Substitutions in a nanobody against a rosid lactate/malate dehydrogenase domain

A phenylalanine on a target helix stood out at this site, with glutamates along the same helix and a short strand nearby. The target was a lactate/malate dehydrogenase N-terminal domain-containing protein from rosids, and the binder was a nanobody.

Target sequence: MCSQEEETKSWKKLINIAVSGAAGMISNHLLFKLAAGEVFGPDQPIALKLLGSERSFQALEGVAMELEDSLFPLLREVSIGIDPYDVFQDVEWALLIGAKP

Starting nanobody: QVQLQESGGGLVQAGGSLRLSCAASERLSSFLLMGWFRQAPGREREFLAQISLRGDRTYYAESVKDRTTISRDNAKNTVYLEMNNLNADDTGIYFCAANRIWTVRPNEEFDYWGQGTQVTVSS

Predicted complex (target, then binder):
């Protein structure tokens, strides 16, 4: 068997997705949906770029490690930054999660 | 603009220890990830260790983890590498590196690099 089996194993080109407000409880739920392919599709590899703060960094680090430990095949990279310029540079999507009362 | 300067290299006897320092030109708290690498003559650059912003998460290359410690002192704007039980294979140029971005997996690409400091282990 040769190249004819490729279509079931083909991945789309990686996209970078920045997420602000990523340390919040609602954001956690969204991050796992993204990693599972429930937002961009089951053949769309993603890289998550999480925006936090010095205060939220430790919580975000924990979430990032949980995502990695879940072994989502679509999730190719998780990173954290605290400067918006570093996080939102050269991304295909930006998800801006606001604070809720 | 970012400058990283390693120091503490030199000639060390086999079986001895070294402690390298890396001073940053801006606040160390600007870097979510700091690391140390080395390069022996004729070989590719080798990852040794990395440390997170608060110093509470470290990761070490398997080859050196039993004799190596990375630490950072954000107040002194300095990151350190201590390595014990040196042998000839530890000879090389040691580099400090930094990122403003933290990643889950050991980072293979750092944005900021020092000039390096030579360590030579003699028998």
């Amino acid at each position: 068997m040769c190249s004819q089996e490729e279509e079931t194993k083909s991945w789309k080109k990686l996209i970078n997705i920045a997420v602000s407000g990523a340390a919040g409880m609602i954001s956690n739920h969204l991050l796992f949906k993204l990693a599972a392919g429930e937002v961009f599709g089951p053949d769309q590899p993603i890289a998550l770029k999480l925006l936090g703060s010095e205060r939220s960094f430790q919580a975000l680090e924990g979430v990032a490690m949980e995502l990695e430990d879940s072994l989502f095949p679509l999730l190719r990279e998780v990173s954290i930054g605290i400067d918006p310029y570093d996080v939102f540079q050269d991304v295909e999507w930006a998800l801006l999660i606001g604070a809720k009362p | 603009q970012v400058q990283l300067q390693e120091s503490g290299g030199g000639l060390v006897q086999a079986g001895g220890s070294l402690r390298l320092s890396c001073a940053a030109s801006e606040r160390l708290s600007s870097f979510l990830l700091m690391g140390w690498f080395r390069q022996a003559p004729g070989r590719e650059r080798e990852f040794l260790a990395q440390i997170s912003l608060r110093g509470d998460r470290t990761y070490y290359a398997e080859s050196v983890k039993d004799r190596t410690t990375i630490s950072r002192d954000n107040a002194k704007n300095t990151v350190y590498l201590e390595m014990n039980n040196l042998n000839a294979d530890d000879t090389g140029i040691y580099f400090c590196a930094a990122n403003r971005i933290w990643t889950v997996r050991p980072n293979e690409e750092f944005d900021y690099w020092g000039q390096g400091t030579q360590v030579t282990v003699s028998s």

All structures and outcomes here were computed from modelled interfaces, and none was measured. Numbering runs sequentially along each chain and follows no antibody scheme. Every substitution was made in the binder, on the best design so far (the incumbent), and each mutant was compared with that design.

1. R54Q and W102M changed CDR2 and CDR3. Arg54 had only grazed target Gln58, whereas Trp102 lay against target Phe57, Glu61, Ala64 and Ile80, hydrogen bonding to Glu61 and, backbone to backbone, to Ile80. The mutant ranked worse and could not be placed reliably. Methionine lacks the indole's broad face and NH donor, a plausible cost, although R54Q may have contributed.

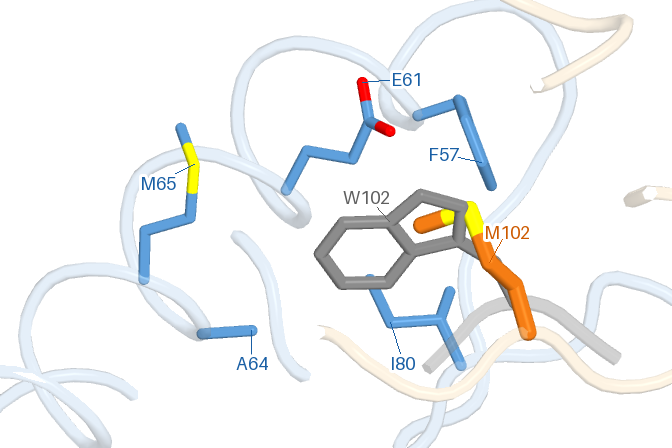
W102M near target Phe57, Glu61, Ala64, Met65 and Ile80, with the old side chain gray, the new one orange and target residues blue. Dashes in these pictures mark polar contacts in a single prediction; the description keeps to bonds found in a majority of the models.

2. S52I replaced a CDR2 serine at the fringe of target Phe57 and Glu61. It was predicted to be neutral and was not kept. Ile52 rested against Phe57 and binder Arg54 gained a salt bridge to target Glu54, but binder Leu53 left Phe57 and binder Trp102 lost its hydrogen bond to Glu61. The gains and losses may have cancelled.

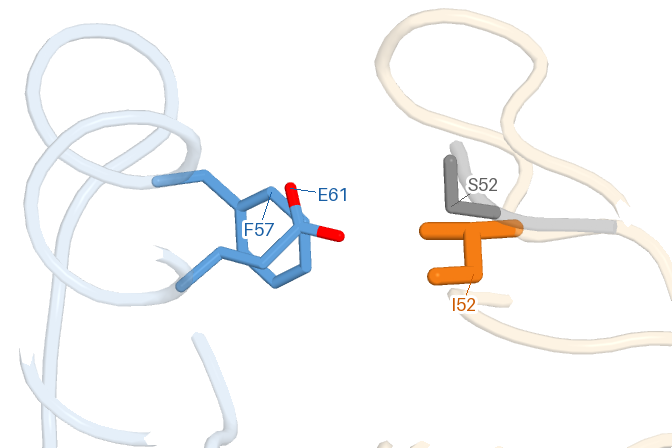
S52I beside target Phe57 and Glu61.

3. R57K altered a CDR2 arginine that lay along target Glu61 and Met65 and formed a salt bridge with Glu61. The mutant ranked about level, so the incumbent stayed. Lysine still touched Glu61 but lost both the bridge and Met65, suggesting that neither was decisive.

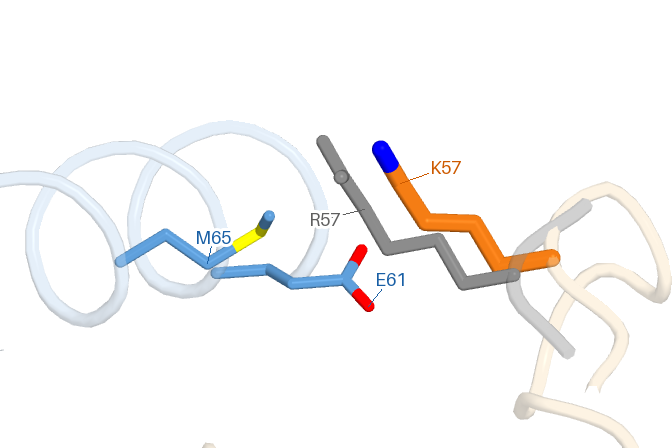
R57K with target Glu61 and Met65.

4. I101H and V104F both fell in CDR3. Ile101 had touched target Ile80 and Asp86, while Val104 sat against target Ala64, Glu68 and Val78, sharing a backbone hydrogen bond with Val78. This was a poorer predicted binder, with no dependable pose. A phenyl ring may have crowded the space between helix and strand, but the histidine could equally have been responsible.

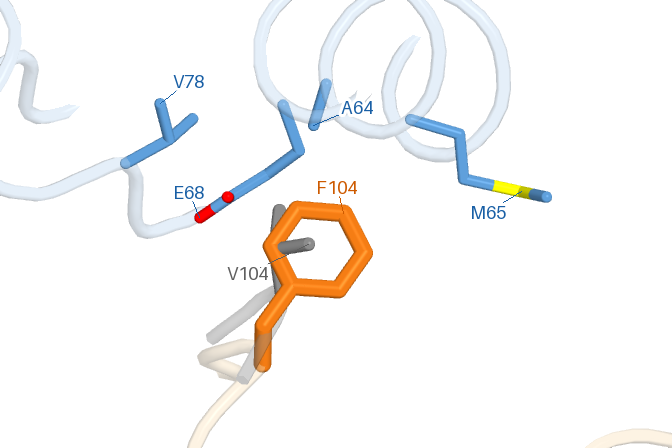
V104F among target Ala64, Met65, Glu68 and Val78.

5. R100N and R105D replaced two CDR3 arginines, the first resting against target Asp86 and the second forming a salt bridge with target Glu68. The pair came out far behind in the prediction, and its placement was uncertain. Removing positive charges and adding a negative one probably suited this acidic surface badly.

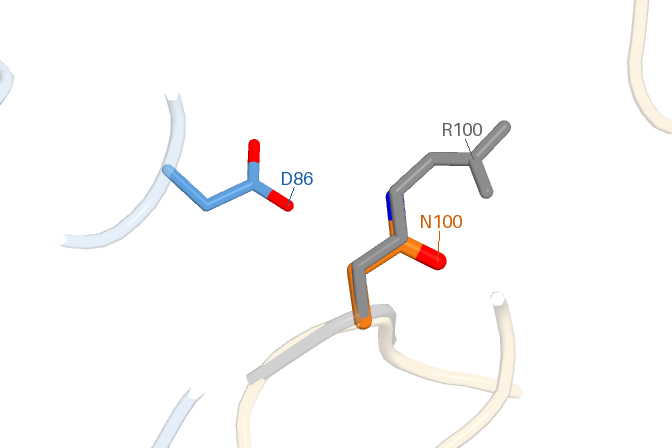
R100N next to target Asp86.

6. L32E was combined with W102G. Leu32, in CDR1, had nestled against target Phe57, Ile80, Gly81 and Ile82, and Trp102 had spanned the helix and strand. The combination was predicted to be strongly deleterious, and no trustworthy complex emerged. Either a carboxylate in a greasy patch or the loss of the whole indole could have explained that.

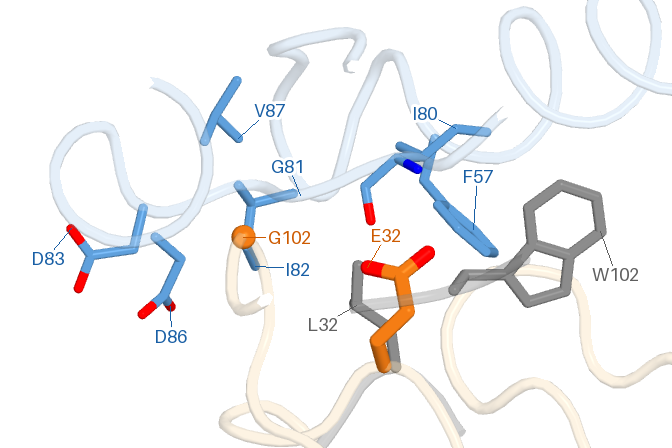
W102G and L32E laid onto the earlier design's pose, with target residues including Phe57, Ile80, Gly81 and Ile82.

7. L32Y changed only the leucine that met target Phe57 and the stretch from Ile80 to Ile82. It ranked far worse, leaving the binding geometry unresolved. The likely reason was that a long, rigid ring with a polar tip fitted poorly where a compact aliphatic side chain had sat.

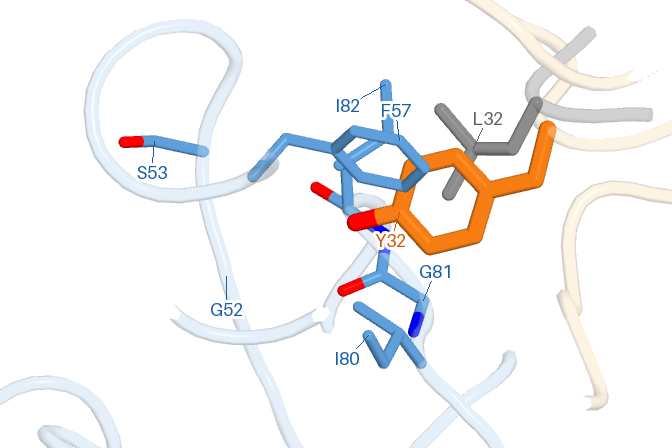
L32Y with target Gly52, Ser53, Phe57, Ile80, Gly81 and Ile82.

8. R100M and R105L put hydrophobic side chains in place of the arginines facing target Asp86 and Glu68. The result was a much poorer predicted binder that had no reliable pose. No negative charge had been added this time, which suggested that losing one or both arginines was costly in itself.

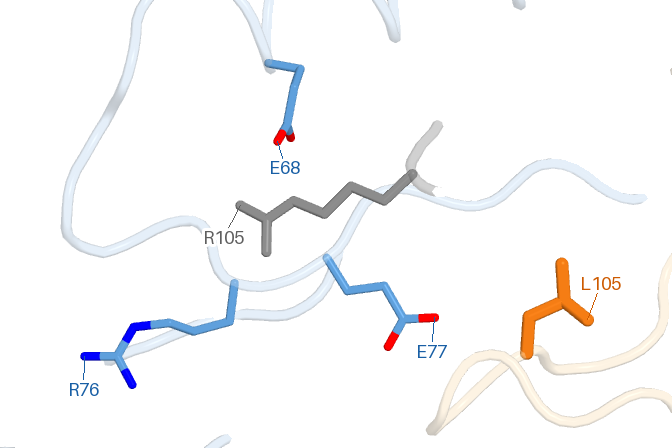
R105L laid onto the earlier design's pose, near target Glu68, Arg76 and Glu77.

9. I101P replaced the CDR3 isoleucine touching target Ile80 and Asp86. The mutant fell far behind in the prediction and could not be positioned with confidence. Proline restricts the backbone and has no amide hydrogen, so it may have distorted the loop just where binder Trp102 paired with the target strand.

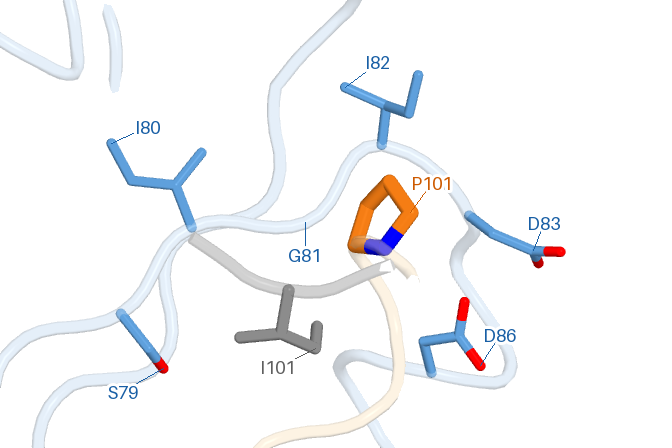
I101P laid onto the earlier design's pose, beside target Ser79 to Asp83 and Asp86.

10. M34A shortened a CDR1 methionine that had no consistent contact with the target. It was predicted to be strongly beneficial and became the incumbent. Ala34 stayed out of contact too, but binder Ser52 gained a hydrogen bond to target Glu61, and binder Arg54 gained a salt bridge to target Glu54 and contact with target Phe57. Binder Leu53 left Phe57, and binder Val104 left target Ala64. The effect appeared indirect, perhaps because a smaller inward-facing side chain let the loops settle differently.

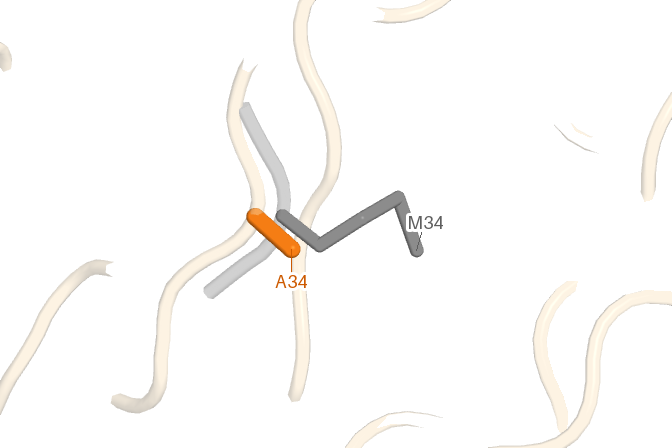
M34A, with no target residue close enough to be drawn.

11. S52N enlarged the serine that now hydrogen bonded to target Glu61. It ranked worse, and the incumbent stood. Asn52 kept that bond and reached target Phe57, and some hydrophobic contacts were gained elsewhere. However, binder Arg54 lost its hold on target Glu54 and Phe57, and binder Asp56 lost a backbone hydrogen bond to Glu61. The cost may have lain in disturbing these neighbours.

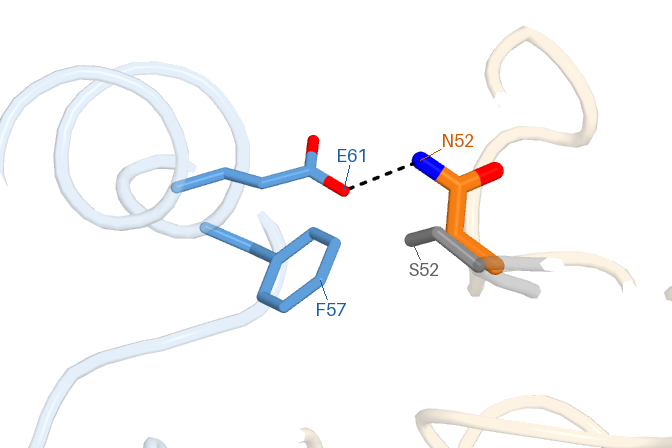
S52N beside target Phe57 and Glu61.

12. R54Q and R105Q neutralized two arginines. Arg54 had lain against target Phe57 and bridged to target Glu54, and Arg105 had bridged to target Glu68. The prediction put this mutant behind. Gln54 only brushed target Glu54 and Gln58, Gln105 hydrogen bonded to Glu68, and binder Arg100 lost salt bridges to target Asp83 and Asp86. Weaker charge pairing was a reasonable explanation, though neither substitution could be singled out.

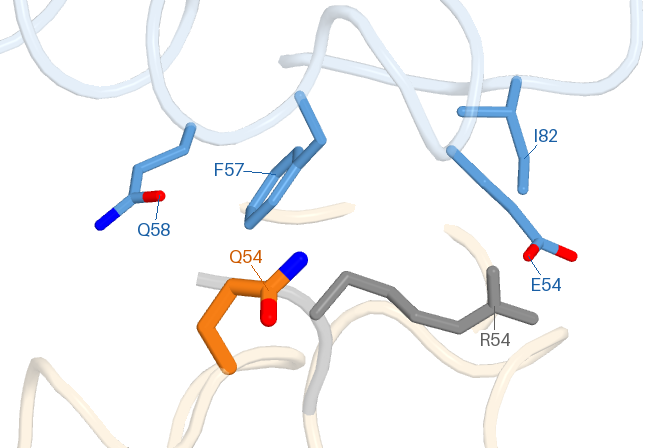
R54Q with target Glu54, Phe57, Gln58 and Ile82.

13. S52N, R54N and V104S came together. Ser52 had bonded to target Glu61, Arg54 had engaged target Glu54 and Phe57, and Val104 had touched target Met65, Glu68 and Val78, pairing with the Val78 backbone. The mutant ranked better and took over as incumbent. Asn52 met both Phe57 and Glu61, Asn54 made little contact, and Ser104 traded the valine's contacts for a hydrogen bond to Glu68. Binder Arg27 and Ser29 picked up target Glu54, while binder Arg100 lost its contacts with target Asp83 and Asp86. Since S52N alone had ranked worse, the gain apparently depended on one or both accompanying substitutions.

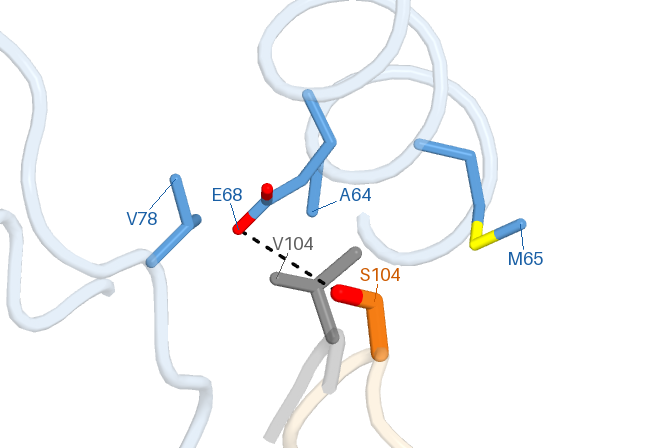
V104S among target Ala64, Met65, Glu68 and Val78.

14. N54R, S104L and P106V were tested next. Asn54 had skimmed target Phe57 and Gln58, Ser104 had hydrogen bonded to target Glu68, and Pro106 had no stable target contact. The set was predicted to be strongly deleterious. Arg54 leaned on Gln58 without recovering its salt bridge, Leu104 touched Glu68 but could not hydrogen bond through its side chain, and Val106 stayed clear. Binder Trp102 also lost target Met65. Bulk replacing a hydroxyl at 104 may have hurt, but that was not isolated.

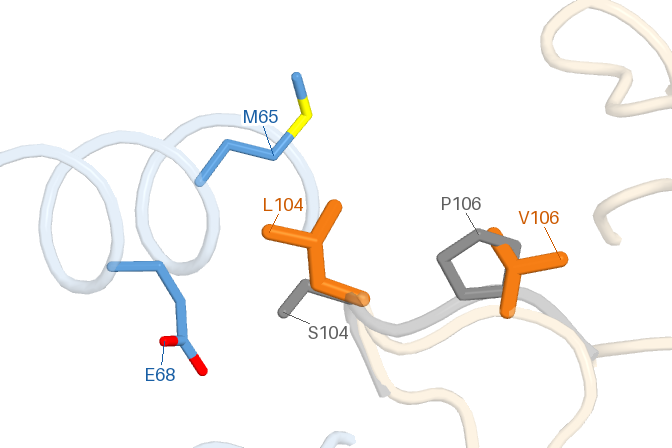
S104L and P106V near target Met65 and Glu68.

15. P106I and N107G changed adjacent CDR3 residues, neither in steady contact with the target. The pair came out ahead in the prediction and was carried forward. The new residues also stayed off the target, but binder Arg105 gained a salt bridge to target Glu77. Removing a proline and adding a glycine may have freed the loop to reorient that arginine.

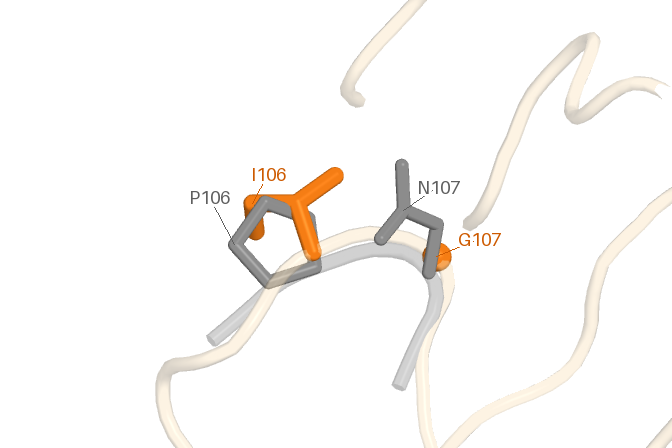
P106I and N107G, with no target residue near enough to be drawn.

16. L32F put an aromatic ring in place of the leucine against target Phe57, Ile80, Gly81 and Ile82. It was a poorer predicted binder than the incumbent. Phe32 kept those partners and also reached target Gly52 and Ser53, so lost contacts did not explain the outcome. As with tyrosine, the ring may simply have been the wrong shape.

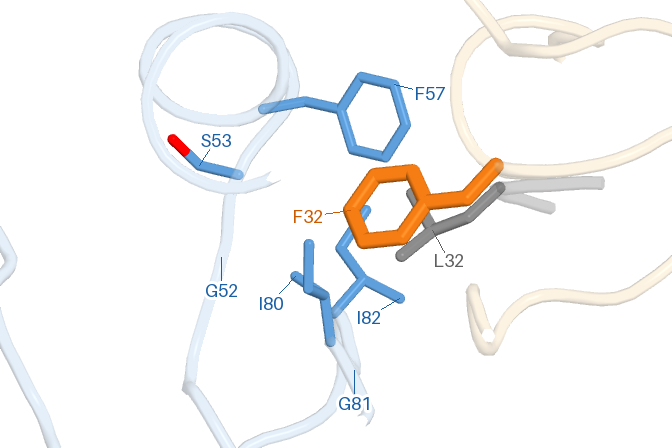
L32F with target Gly52, Ser53, Phe57, Ile80, Gly81 and Ile82.

17. I101P was tried in the current background, where Ile101 rested against target Asp86. It ranked far worse, without a credible pose. Seeing the same result in two backgrounds supported the inference that this part of CDR3 could not accommodate proline's backbone.

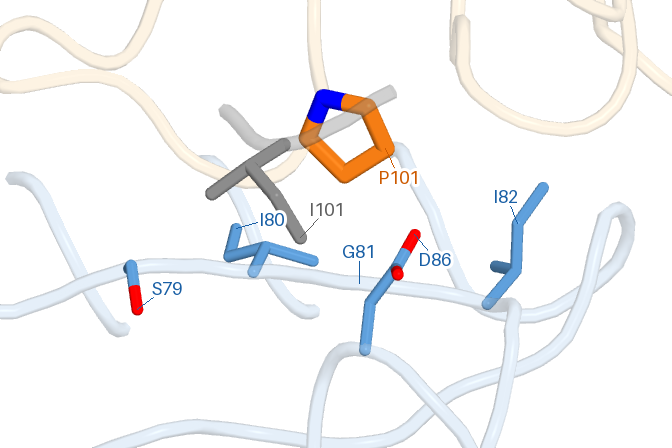
I101P beside target Ser79 to Ile82 and Asp86.

18. T103S and S104N modified a threonine that lightly touched target Glu77, Val78 and Ser79, and the serine bonded to target Glu68. They were predicted to be neutral, so the incumbent remained. Ser103 just grazed Val78, and Asn104 kept the hydrogen bond to Glu68. Either small polar donor seemed adequate at 104.

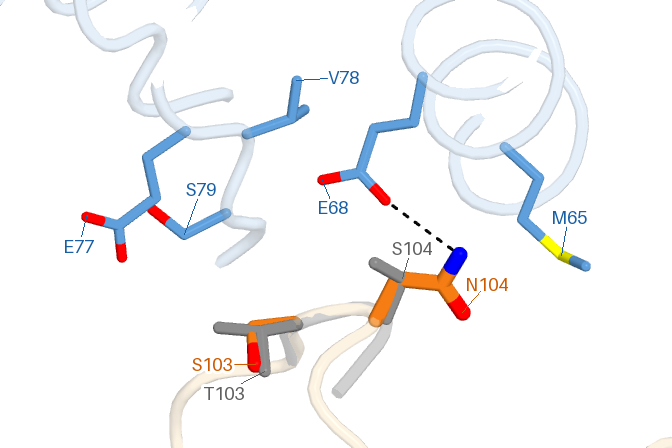
S104N and T103S with target Met65, Glu68, Glu77, Val78 and Ser79.

19. L32I was paired with Y59F. Leu32 sat against target Phe57, Ile80, Gly81 and Ile82, and Tyr59 in CDR2 made only glancing contact with target Met65. The mutant came out behind in the prediction and was dropped. Ile32 kept the same partners, while Phe59 had no lasting contact. The contacts explained little, and either the altered branching or the missing hydroxyl could have mattered.

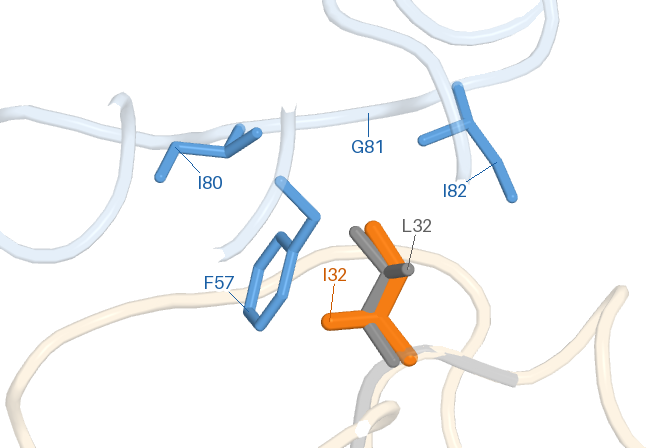
L32I against target Phe57, Ile80, Gly81 and Ile82.

The best design was mutant 15, carrying M34A, S52N, R54N, V104S, P106I and N107G. It ranked far better than the start, and its interface was predicted with confidence.

Final nanobody: QVQLQESGGGLVQAGGSLRLSCAASERLSSFLLAGWFRQAPGREREFLAQINLNGDRTYYAESVKDRTTISRDNAKNTVYLEMNNLNADDTGIYFCAANRIWTSRIGEEFDYWGQGTQVTVSS

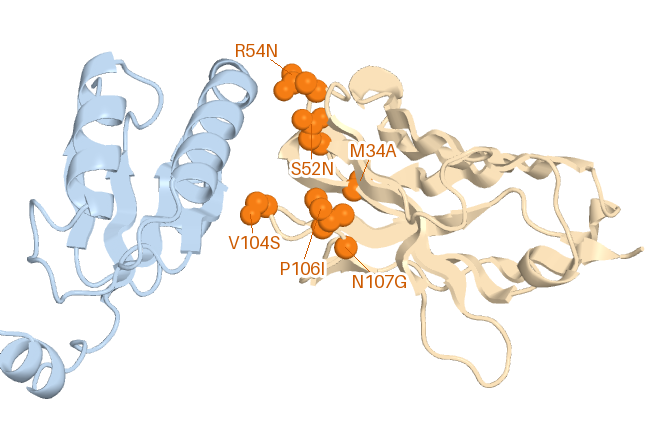
The whole final complex, with the target pale blue, the binder pale orange and side chains that differ from the start as orange spheres.

The predictions favored a hydrophobic centre over target Phe57 and Ile80 to Ile82, supplied by binder Leu32 and Trp102, with binder Leu53 also against Phe57. Leucine was the preferred shape at 32. Tryptophan at 102 combined broad packing with hydrogen bonds to target Glu61 and the Ile80 backbone, although it was only ever replaced alongside another substitution.

Around that centre, they favored donors and positive charges facing the target's acids: binder Arg27 and Ser29 at Glu54, binder Asn52 and Arg57 at Glu61, binder Ser104 at Glu68, and binder Arg105 at Glu77. Lysine served about as well at 57, as did asparagine at 104, while Asn52 was favored only together with R54N and V104S. Away from the interface, alanine at 34 and the Ile106 and Gly107 pair were favored, probably for their effects on loop shape.

The predictions disfavored aromatic rings at binder position 32, proline at 101, and removing Arg100 and Arg105 together. Large hydrophobic side chains at 104 also looked unpromising, though they were tested only in combinations.